# A minibinder against Leuconostoc biotin carboxyl carrier protein

The starting design is an 84-residue minibinder that sets two strands and two helices against the biotin carboxyl carrier protein of Leuconostoc acetyl-CoA carboxylase.

Target sequence: MKLEDINDIVKILNENNLTHISFRNGDSKISISKNNLSNFQSGVNAESETEKQVPTSEYITSPTVGTFYVSSDPESTPFISVGQKVTKSTVVGIVEAMKMMTDVLANKDGLIAEILVSDGESIEYGQKLFRLS

Starting binder sequence: SRMMRKIFMRYRNLMRALGANQVSLQDARVVIIRDGRELVVEGRSLENAFRGAFQTYLVLFPPESGREEAERELEAVLALVRAQ

Co-folded model of the target and the binder:
């Protein structure tokens, strides 16, 4: 991030009635807020991930609790069909919870063997949504 | 709601066309992730947050082409937001 970018971001914050902008790139983070006394961010993110291997079926699981939608609109085709090849960045659905909406990504590569979730179904964190072959 | 889902999807499709991997919305707070980098923008209204996140994203990730088309799509999304 260049110093010129910071000036542009401050201008955007002011011109669009924003209260907060932050950008994280690895261990670096910049945070700008209006009506806030603390604008410093530095720190070591202690998010370590330990992987384990399971030689059985793999699943795409829910990242959060909420209502799962298989398509952008009830009249639209679903994002995913059985037999479809997915990659880590493939959108498999949308979750809505209270005032939140977010894409659900496959987060792994594979072929969809089975759809385990229905449109509009309430889902839990970690619930299996799709089975990969 | 159905209309809010439609609005979210159009905005999200716009940002993904500009290279974003994931878009999340909570109230007037937009989170955009690209290649492990996270942009968070919060505004006083959904319209403010959408426009602010779009403009900030383009500062951080300038597109090689298609800026005018992306700006037109943003305005179409904002029109839907204002109709709410």
């Amino acid at each position: 991030m260049k110093l010129e970018d910071i000036n542009d971001i401050v201008k955007i914050l002011n011109e669009n009635n924003l209260t907060h902008i932050s950008f994280r790139n690895g261990d670096s983070k910049i945070s700008i807020s209006k009506n806030n006394l603390s604008n410093f961010q530095s720190g070591v993110n202690a998010e370590s991930e330990t992987e384990k291997q399971v030689p059985t079926s793999e699943y795409i699981t829910s990242p959060t609790v909420g209502t799962f939608y298989v398509s952008s609109d009830p009249e639209s085709t679903p994002f995913i069909s059985v037999g479809q090849k997915v990659t880590k960045s493939t959108v498999v659905g949308i979750v809505e919870a209270m005032k939140m909406m977010t894409d659900v990504l496959a987060n792994k590569d594979g072929l969809i063997a089975e759809i385990l979730v229905s449109d509009g179904e309430s889902i839990e964190y970690g619930q299996k949504l799709f089975r990969l072959s | 709601s159905r209309m809010m889902r439609k609005i979210f999807m159009r905005y999200r499709n716009l940002m993904r066309a500009l290279g974003a991997n994931q878009v999340s919305l909570q109230d007037a707070r937009v989170v955009i992730i690209r290649d492990g980098r996270e942009l968070v923008v919060e505004g006083r209204s959904l319209e403010n947050a959408f426009r602010g996140a779009f403009q900030t994203y383009l500062v951080l990730f300038p597109p090689e082409s298609g800026r005018e088309e992306a700006e037109r799509e943003l305005e179409a999304v904002l029109a839907l937001v204002r109709a709410q």

On one side, binder strand 1 pairs with the target backbone from Lys99 to Asp103, while helix 1 covers the neighboring surface. On the other, strand 3 pairs with target Thr19 to Arg24, and helix 2 rests against the target helix bearing Ile9 and Ile12.

Nothing here is measured: the structures are predicted, and a computational model judges their interfaces to estimate changes in binding. Each variant is made from the template, the best design so far. Residues belong to the binder unless marked as the target's.

## The helices and strand 1

Q: Met9 lies against target Ser72, Phe79 and Ile94, and Ser24 hydrogen-bonds to target Thr102. What does Met9Ser/Ser24His do?

A: Predicted affinity increases, and this variant becomes the template. Ser9 retains only the contact with target Ser72, His24 preserves the bond to target Thr102, and Phe8 now reaches target Asp103. A smaller residue at position 9 may let helix 1 settle better, although neither substitution is tested alone.

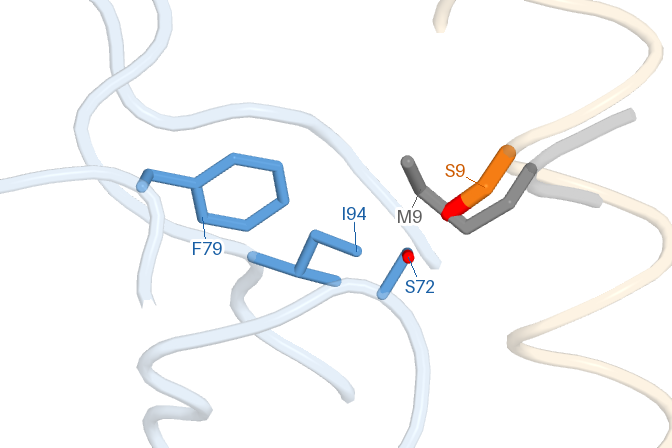
Met9Ser near target Ser72, Phe79 and Ile94, with the old side chain in gray, the new one in orange and target residues in blue. These views use one predicted model apiece and draw its polar contacts as dashes; the text goes by what most predictions agree on, which may be fewer bonds.

Q: Arg12 forms a salt bridge with target Asp103, and Val59 rests against target Asp5 and Asp8. How does Arg12His/Val59Ala fare?

A: It is much less likely to bind, by the model. His12 touches target Val91 and offers target Asp103 a hydrogen bond in place of the salt bridge, while Ala59 only grazes target Ile12. Both the lost charge pairing and the thinner packing could contribute.

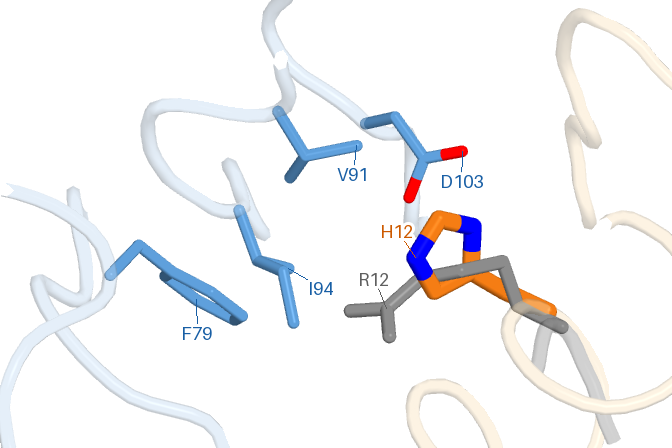
Arg12His with target Phe79, Val91, Ile94 and Asp103.

Q: Arg16 hydrogen-bonds to the backbone of target Ser89, and Leu25 pairs its backbone with target Met101. What follows from Arg16Val/Leu25Phe?

A: The pair is computed to be unfavorable. Phe25 keeps the pairing and adds side-chain contact with target Met101, but Val16 has no lasting partner, and His24 loses its bond to target Thr102. The added packing apparently fails to offset these losses.

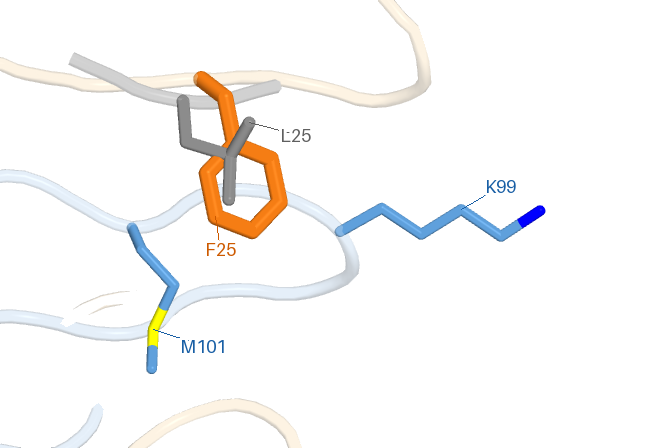
Leu25Phe beside target Lys99 and Met101.

Q: Val77, in helix 3, has no regular contact with the target. What is the effect of Val77Ile?

A: Predicted affinity is essentially unchanged, and the template keeps valine. Ile77 also stays off the interface, as suits a conservative exchange with little effect.

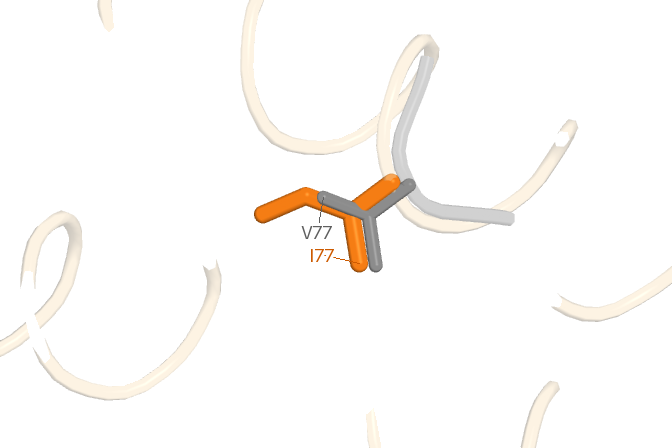
Val77Ile, with no target residue near enough to draw.

Q: Arg16 reaches from helix 1 to the backbone of target Ser89. What happens with Arg16Leu?

A: Predicted affinity decreases. Leu16 merely brushes target Val91, and its hydrocarbon side chain cannot donate a hydrogen bond. This suggests that arginine's length and polar tip are useful here.

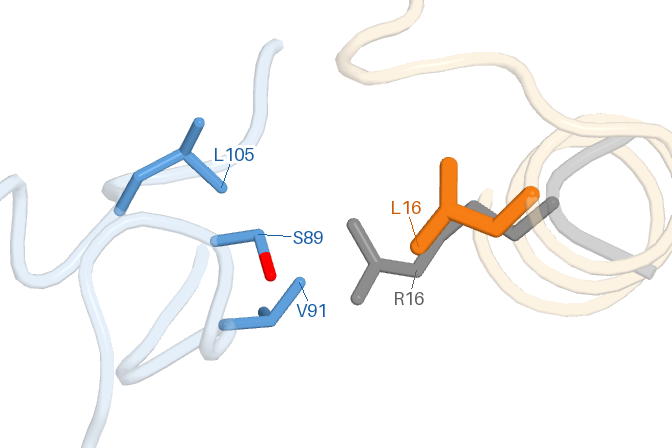
Arg16Leu near target Ser89, Val91 and Leu105.

Q: Phe8 nestles among target Ile94, Met101, Thr102 and Asp103, while Leu39 on strand 3 meets target Phe23. How does Phe8Asn/Leu39Arg compare with the template?

A: It is computed to be strongly unfavorable. The model cannot place this binder reliably, so its new contacts are unknown. Putting polar groups at hydrophobic contacts on both sides of the interface is a plausible cause.

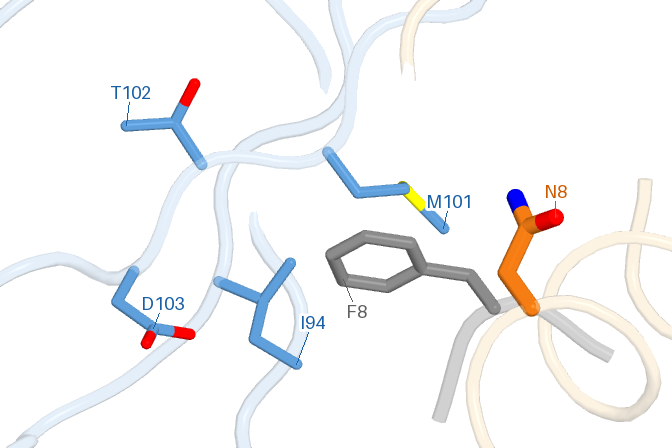
Phe8Asn with target Ile94, Met101, Thr102 and Asp103.

## The loops, the paired strands and helix 1

Q: Ala28 and Ser65 sit in loops, and neither consistently touches the target. What does Ala28Asp/Ser65Pro do?

A: It is predicted to boost binding, and both substitutions enter the template. Neither new residue engages the target, so direct contacts do not explain the gain. Proline might stiffen its loop, and aspartate might alter the local electrostatics, but both ideas are conjecture.

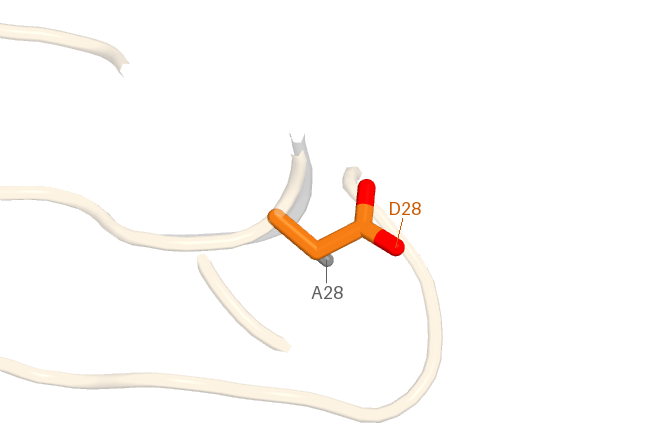
Ala28Asp, with no target residue within drawing range.

Q: Lys6 lightly touches target Ser72 and Asp73, and Ser9 skims target Ser72 and Ile94. What comes of Lys6Arg/Ser9Met?

A: Predicted affinity decreases sharply. Arg6 gains a salt bridge to target Asp73, and Met9 recovers its original packing. However, Phe8 loses contact with target Asp103, and Arg16 loses its bond to target Ser89. As the first variant also suggests, bulk at position 9 may hold helix 1 in a poorer position, though Arg6 could share the blame.

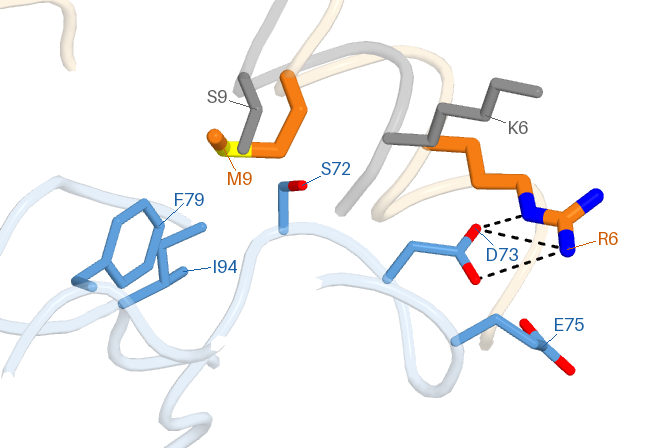
Lys6Arg/Ser9Met with target Ser72, Asp73, Glu75, Phe79 and Ile94.

Q: Glu38, on strand 3, pairs backbone to backbone with target Arg24. How does Glu38Met fare?

A: The variant is less likely to bind, by the model. Met38 retains the pairing, which points to the side chain. A negative charge near the target arginine may help even without a persistent salt bridge.

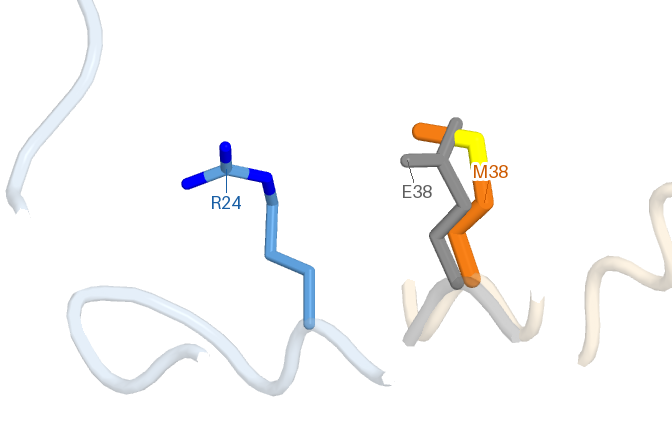
Glu38Met opposite target Arg24.

Q: Leu25 shares backbone hydrogen bonding with target Met101, and the loop residue Phe61 leans on target Phe23. What is the result of Leu25Ile/Phe61Asp?

A: The pair is predicted to diminish binding greatly. Ile25 maintains the strand pairing, whereas Asp61 no longer holds on to the target. Losing the aromatic contact is the more visible explanation, but a cost from the beta-branched isoleucine cannot be excluded.

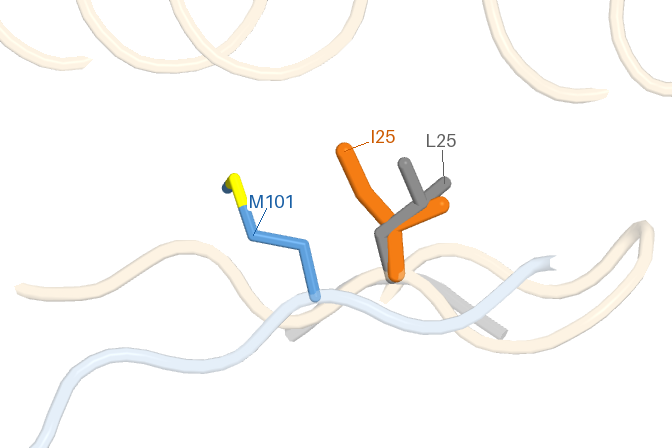
Leu25Ile beside target Met101.

Q: Glu38 lies across the strand pair from target Arg24. What does an aromatic replacement, Glu38Tyr, do?

A: It is computed to be unfavorable. Tyr38 keeps the backbone pairing and also lies against target Arg24. That extra surface seems not to make up for the missing negative charge, in line with the methionine variant.

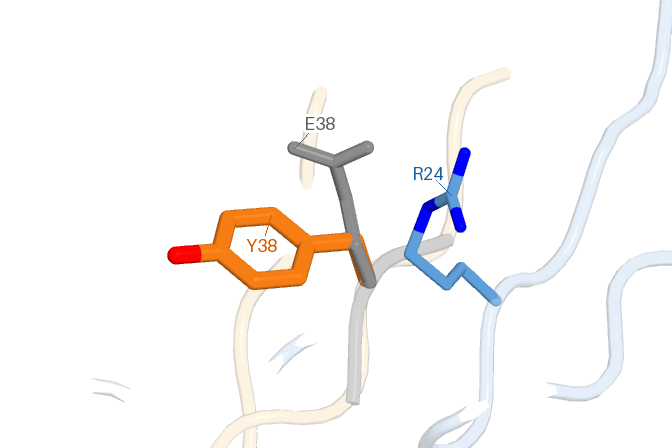
Glu38Tyr next to target Arg24.

Q: The backbone of Glu42 pairs with target Thr19 and His20. What happens when Glu42Lys reverses its charge?

A: Predicted affinity decreases. Lys42 preserves the pairing and adds a hydrogen bond from its backbone to target Thr19, so the local contacts offer no clear cause. An electrostatic preference for glutamate is possible.

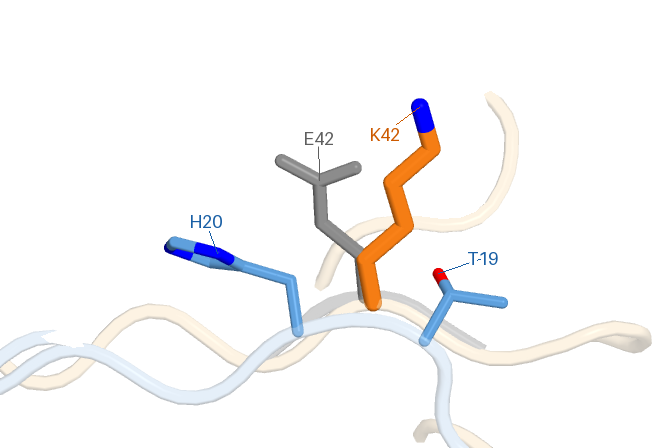
Glu42Lys with target Thr19 and His20.

Q: Glu38 pairs with target Arg24, while Arg44 pairs with target Asn17 and lies along target Asn17 and Thr19. How does Glu38Asp/Arg44Gln fare?

A: Predicted binding stays about level, and the template is retained. Asp38 forms a salt bridge with target Arg24, while Gln44 keeps its backbone bond but gives up the packing. A gain and a loss may cancel, or both may be small.

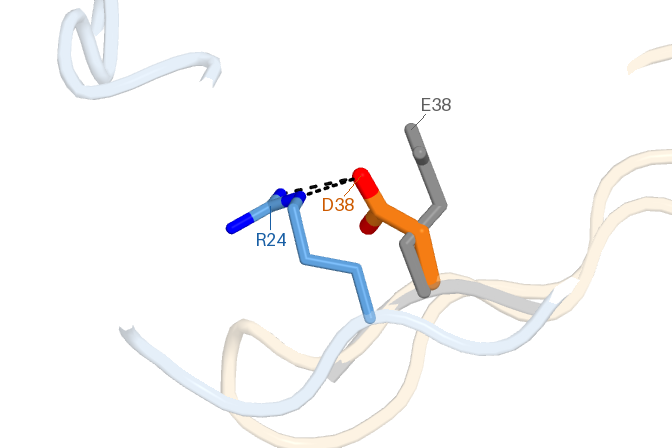
Glu38Asp facing target Arg24.

## The surfaces around target Met101 and Ile21

Q: Arg5 contacts target Tyr69 and Met101 and hydrogen-bonds to the backbone of target Ser71. What does Arg5Glu do?

A: It is predicted to diminish binding. The binder shifts, Glu5 meets target Met100 instead, and Phe8 comes away from target Met101 and Thr102. Arginine probably helps position helix 1 in a way that the shorter, acidic side chain cannot.

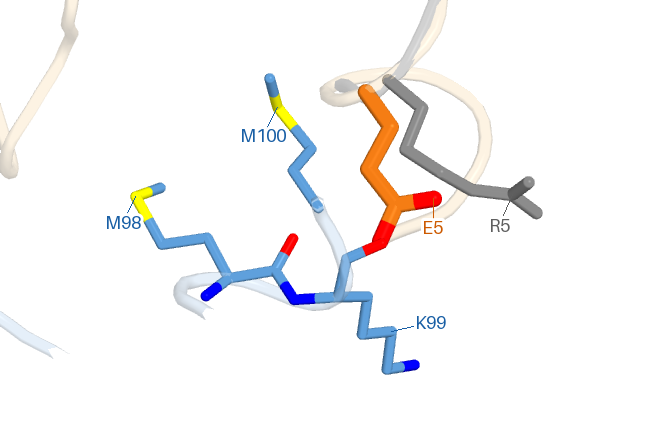
Arg5Glu near target Met98, Lys99 and Met100, with the old binder overlaid on the new pose.

Q: In the current template, Phe8 spans target Met101, Thr102 and Asp103. What is the effect of Phe8Met?

A: The variant is far less likely to bind, by the model. Met8 reaches only target Met101. Nearby, Arg12 parts from target Val91, and Arg16 and Gln22 lose their hydrogen bonds to the target backbone. Hydrophobicity alone appears insufficient: the broad, rigid ring may also support the contacts around it.

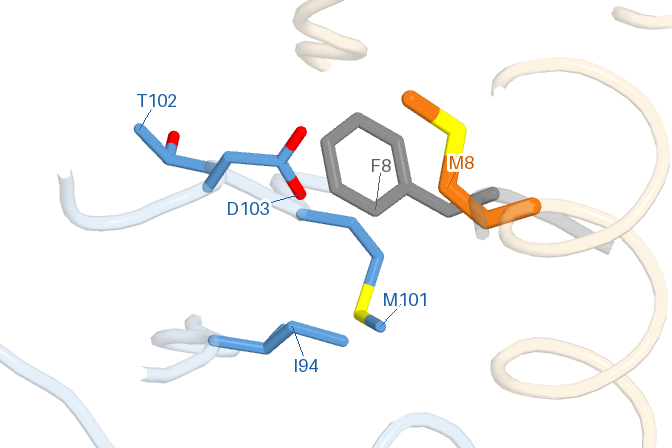
Phe8Met among target Ile94, Met101, Thr102 and Asp103.

Q: Along strand 3, Glu38 pairs with target Arg24, and Glu42 with target Thr19 and His20. What follows from Glu38Arg/Glu42Ile?

A: The combination is computed to be unfavorable. Backbone pairing survives at both positions, and Ile42 adds packing against target His20. Removing both acids and placing a positive charge near target Arg24 probably outweighs this, consistent with the single substitutions at these sites.

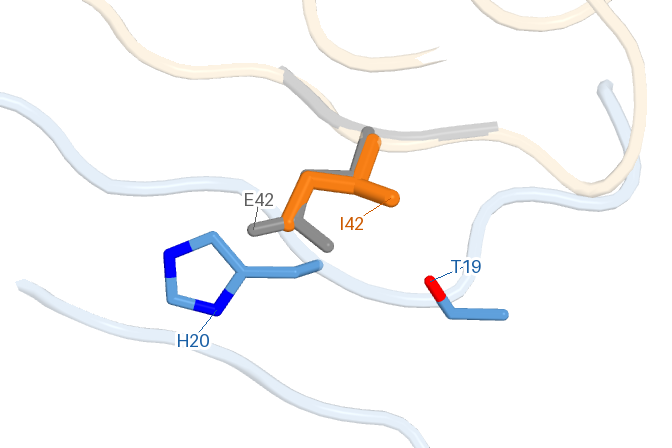
Glu42Ile alongside target Thr19 and His20.

Q: Leu25 still pairs with target Met101. How does Leu25Phe fare on its own?

A: Predicted affinity decreases steeply. Phe25 now pairs with target Asp103, suggesting a slipped strand register, and Phe8 loses target Thr102 and Asp103. The original pairing survives in Arg16Val/Leu25Phe on the earlier template, so slippage is not inevitable, but both results are consistent with a ring fitting poorly here.

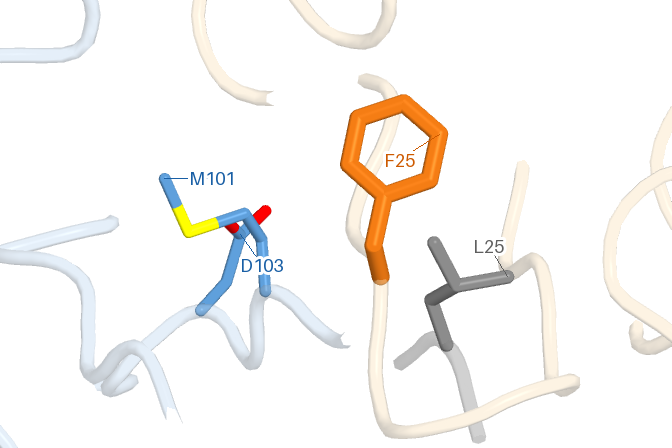
Leu25Phe with target Met101 and Asp103.

Q: Asn21, on strand 1, has no stable partner on the target. What does Asn21His do?

A: The variant is more likely to bind, by the model, and becomes the template. His21 makes only glancing contact with target Leu105. The ring may cover a little more of the interface edge, but so faint a contact does not fully explain the gain.

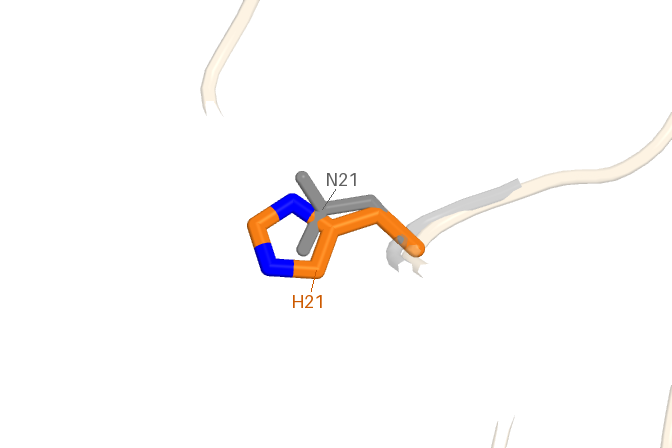
Asn21His, with no target residue close enough to be shown.

Q: Phe8 covers target Met101, Thr102 and Asp103, and Thr56 in helix 2 touches target Ile9. What comes of Phe8Leu/Thr56Phe?

A: It is computed to be highly unfavorable. Phe56 spreads across target Ile9, Ile21, Ser22 and Phe23, but Leu8 holds only target Met101. Arg12, Arg16 and Gln22 lose the same contacts as in Phe8Met. That resemblance implicates position 8 and leaves the effect of Phe56 unresolved.

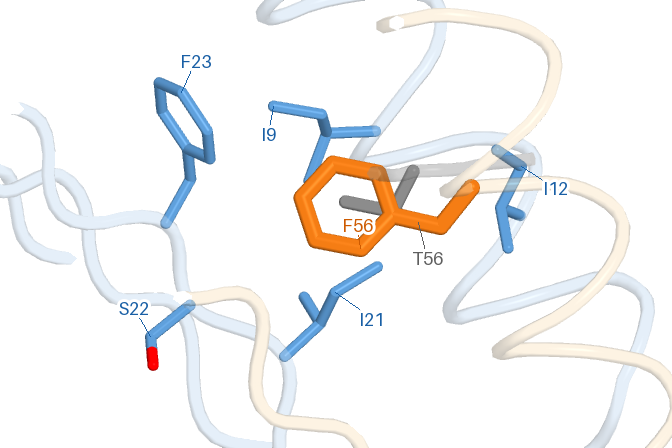
Thr56Phe with target Ile9, Ile12, Ile21, Ser22 and Phe23.

## The whole interface

The best design overall carries Met9Ser/Asn21His/Ser24His/Ala28Asp/Ser65Pro. Its predicted affinity is far above that of the starting design, and its interface is modelled with confidence.

Final binder sequence: SRMMRKIFSRYRNLMRALGAHQVHLQDDRVVIIRDGRELVVEGRSLENAFRGAFQTYLVLFPPEPGREEAERELEAVLALVRAQ

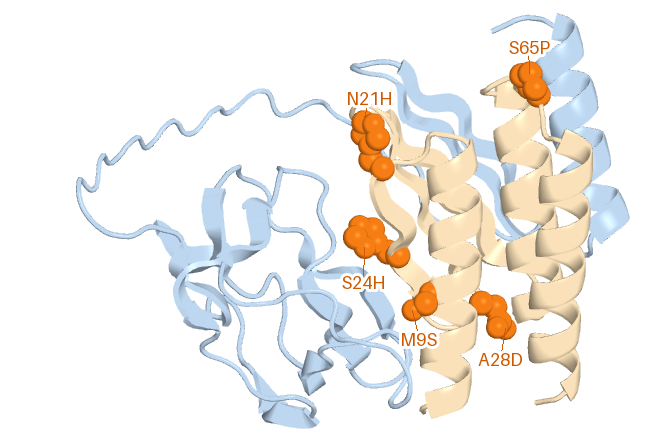
The final complex, with the target in pale blue, the binder in pale orange and side chains that differ from the start as orange spheres.

The predictions favor a binder that pairs with both target strands and seats helix 1 beside target Met101 to Asp103. That helix does best with an aromatic ring at position 8 and with long, basic side chains around it: Arg5 near target Tyr69, Arg12 at target Asp103 and Arg16 at target Ser89. The evidence for Arg12 comes from a double substitution, as does the support for Ser9 with His24 and for Asp28 with Pro65. Strand 1 favors histidine over asparagine at position 21, and leucine at position 25.

On the other side, the predictions favor acidic residues at positions 38 and 42. Paired substitutions also suggest keeping hydrophobic Leu39 and Phe61 against target Phe23, and Val59 against the target helix.

The changes to avoid, by the model, are removing the ring at position 8, adding one at position 25, stripping the charges from helix 1 or strand 3, and probably restoring bulk at position 9 or charging positions 39 and 61. Extra contacts are a poor guide to predicted affinity when they come at the expense of those around Phe8.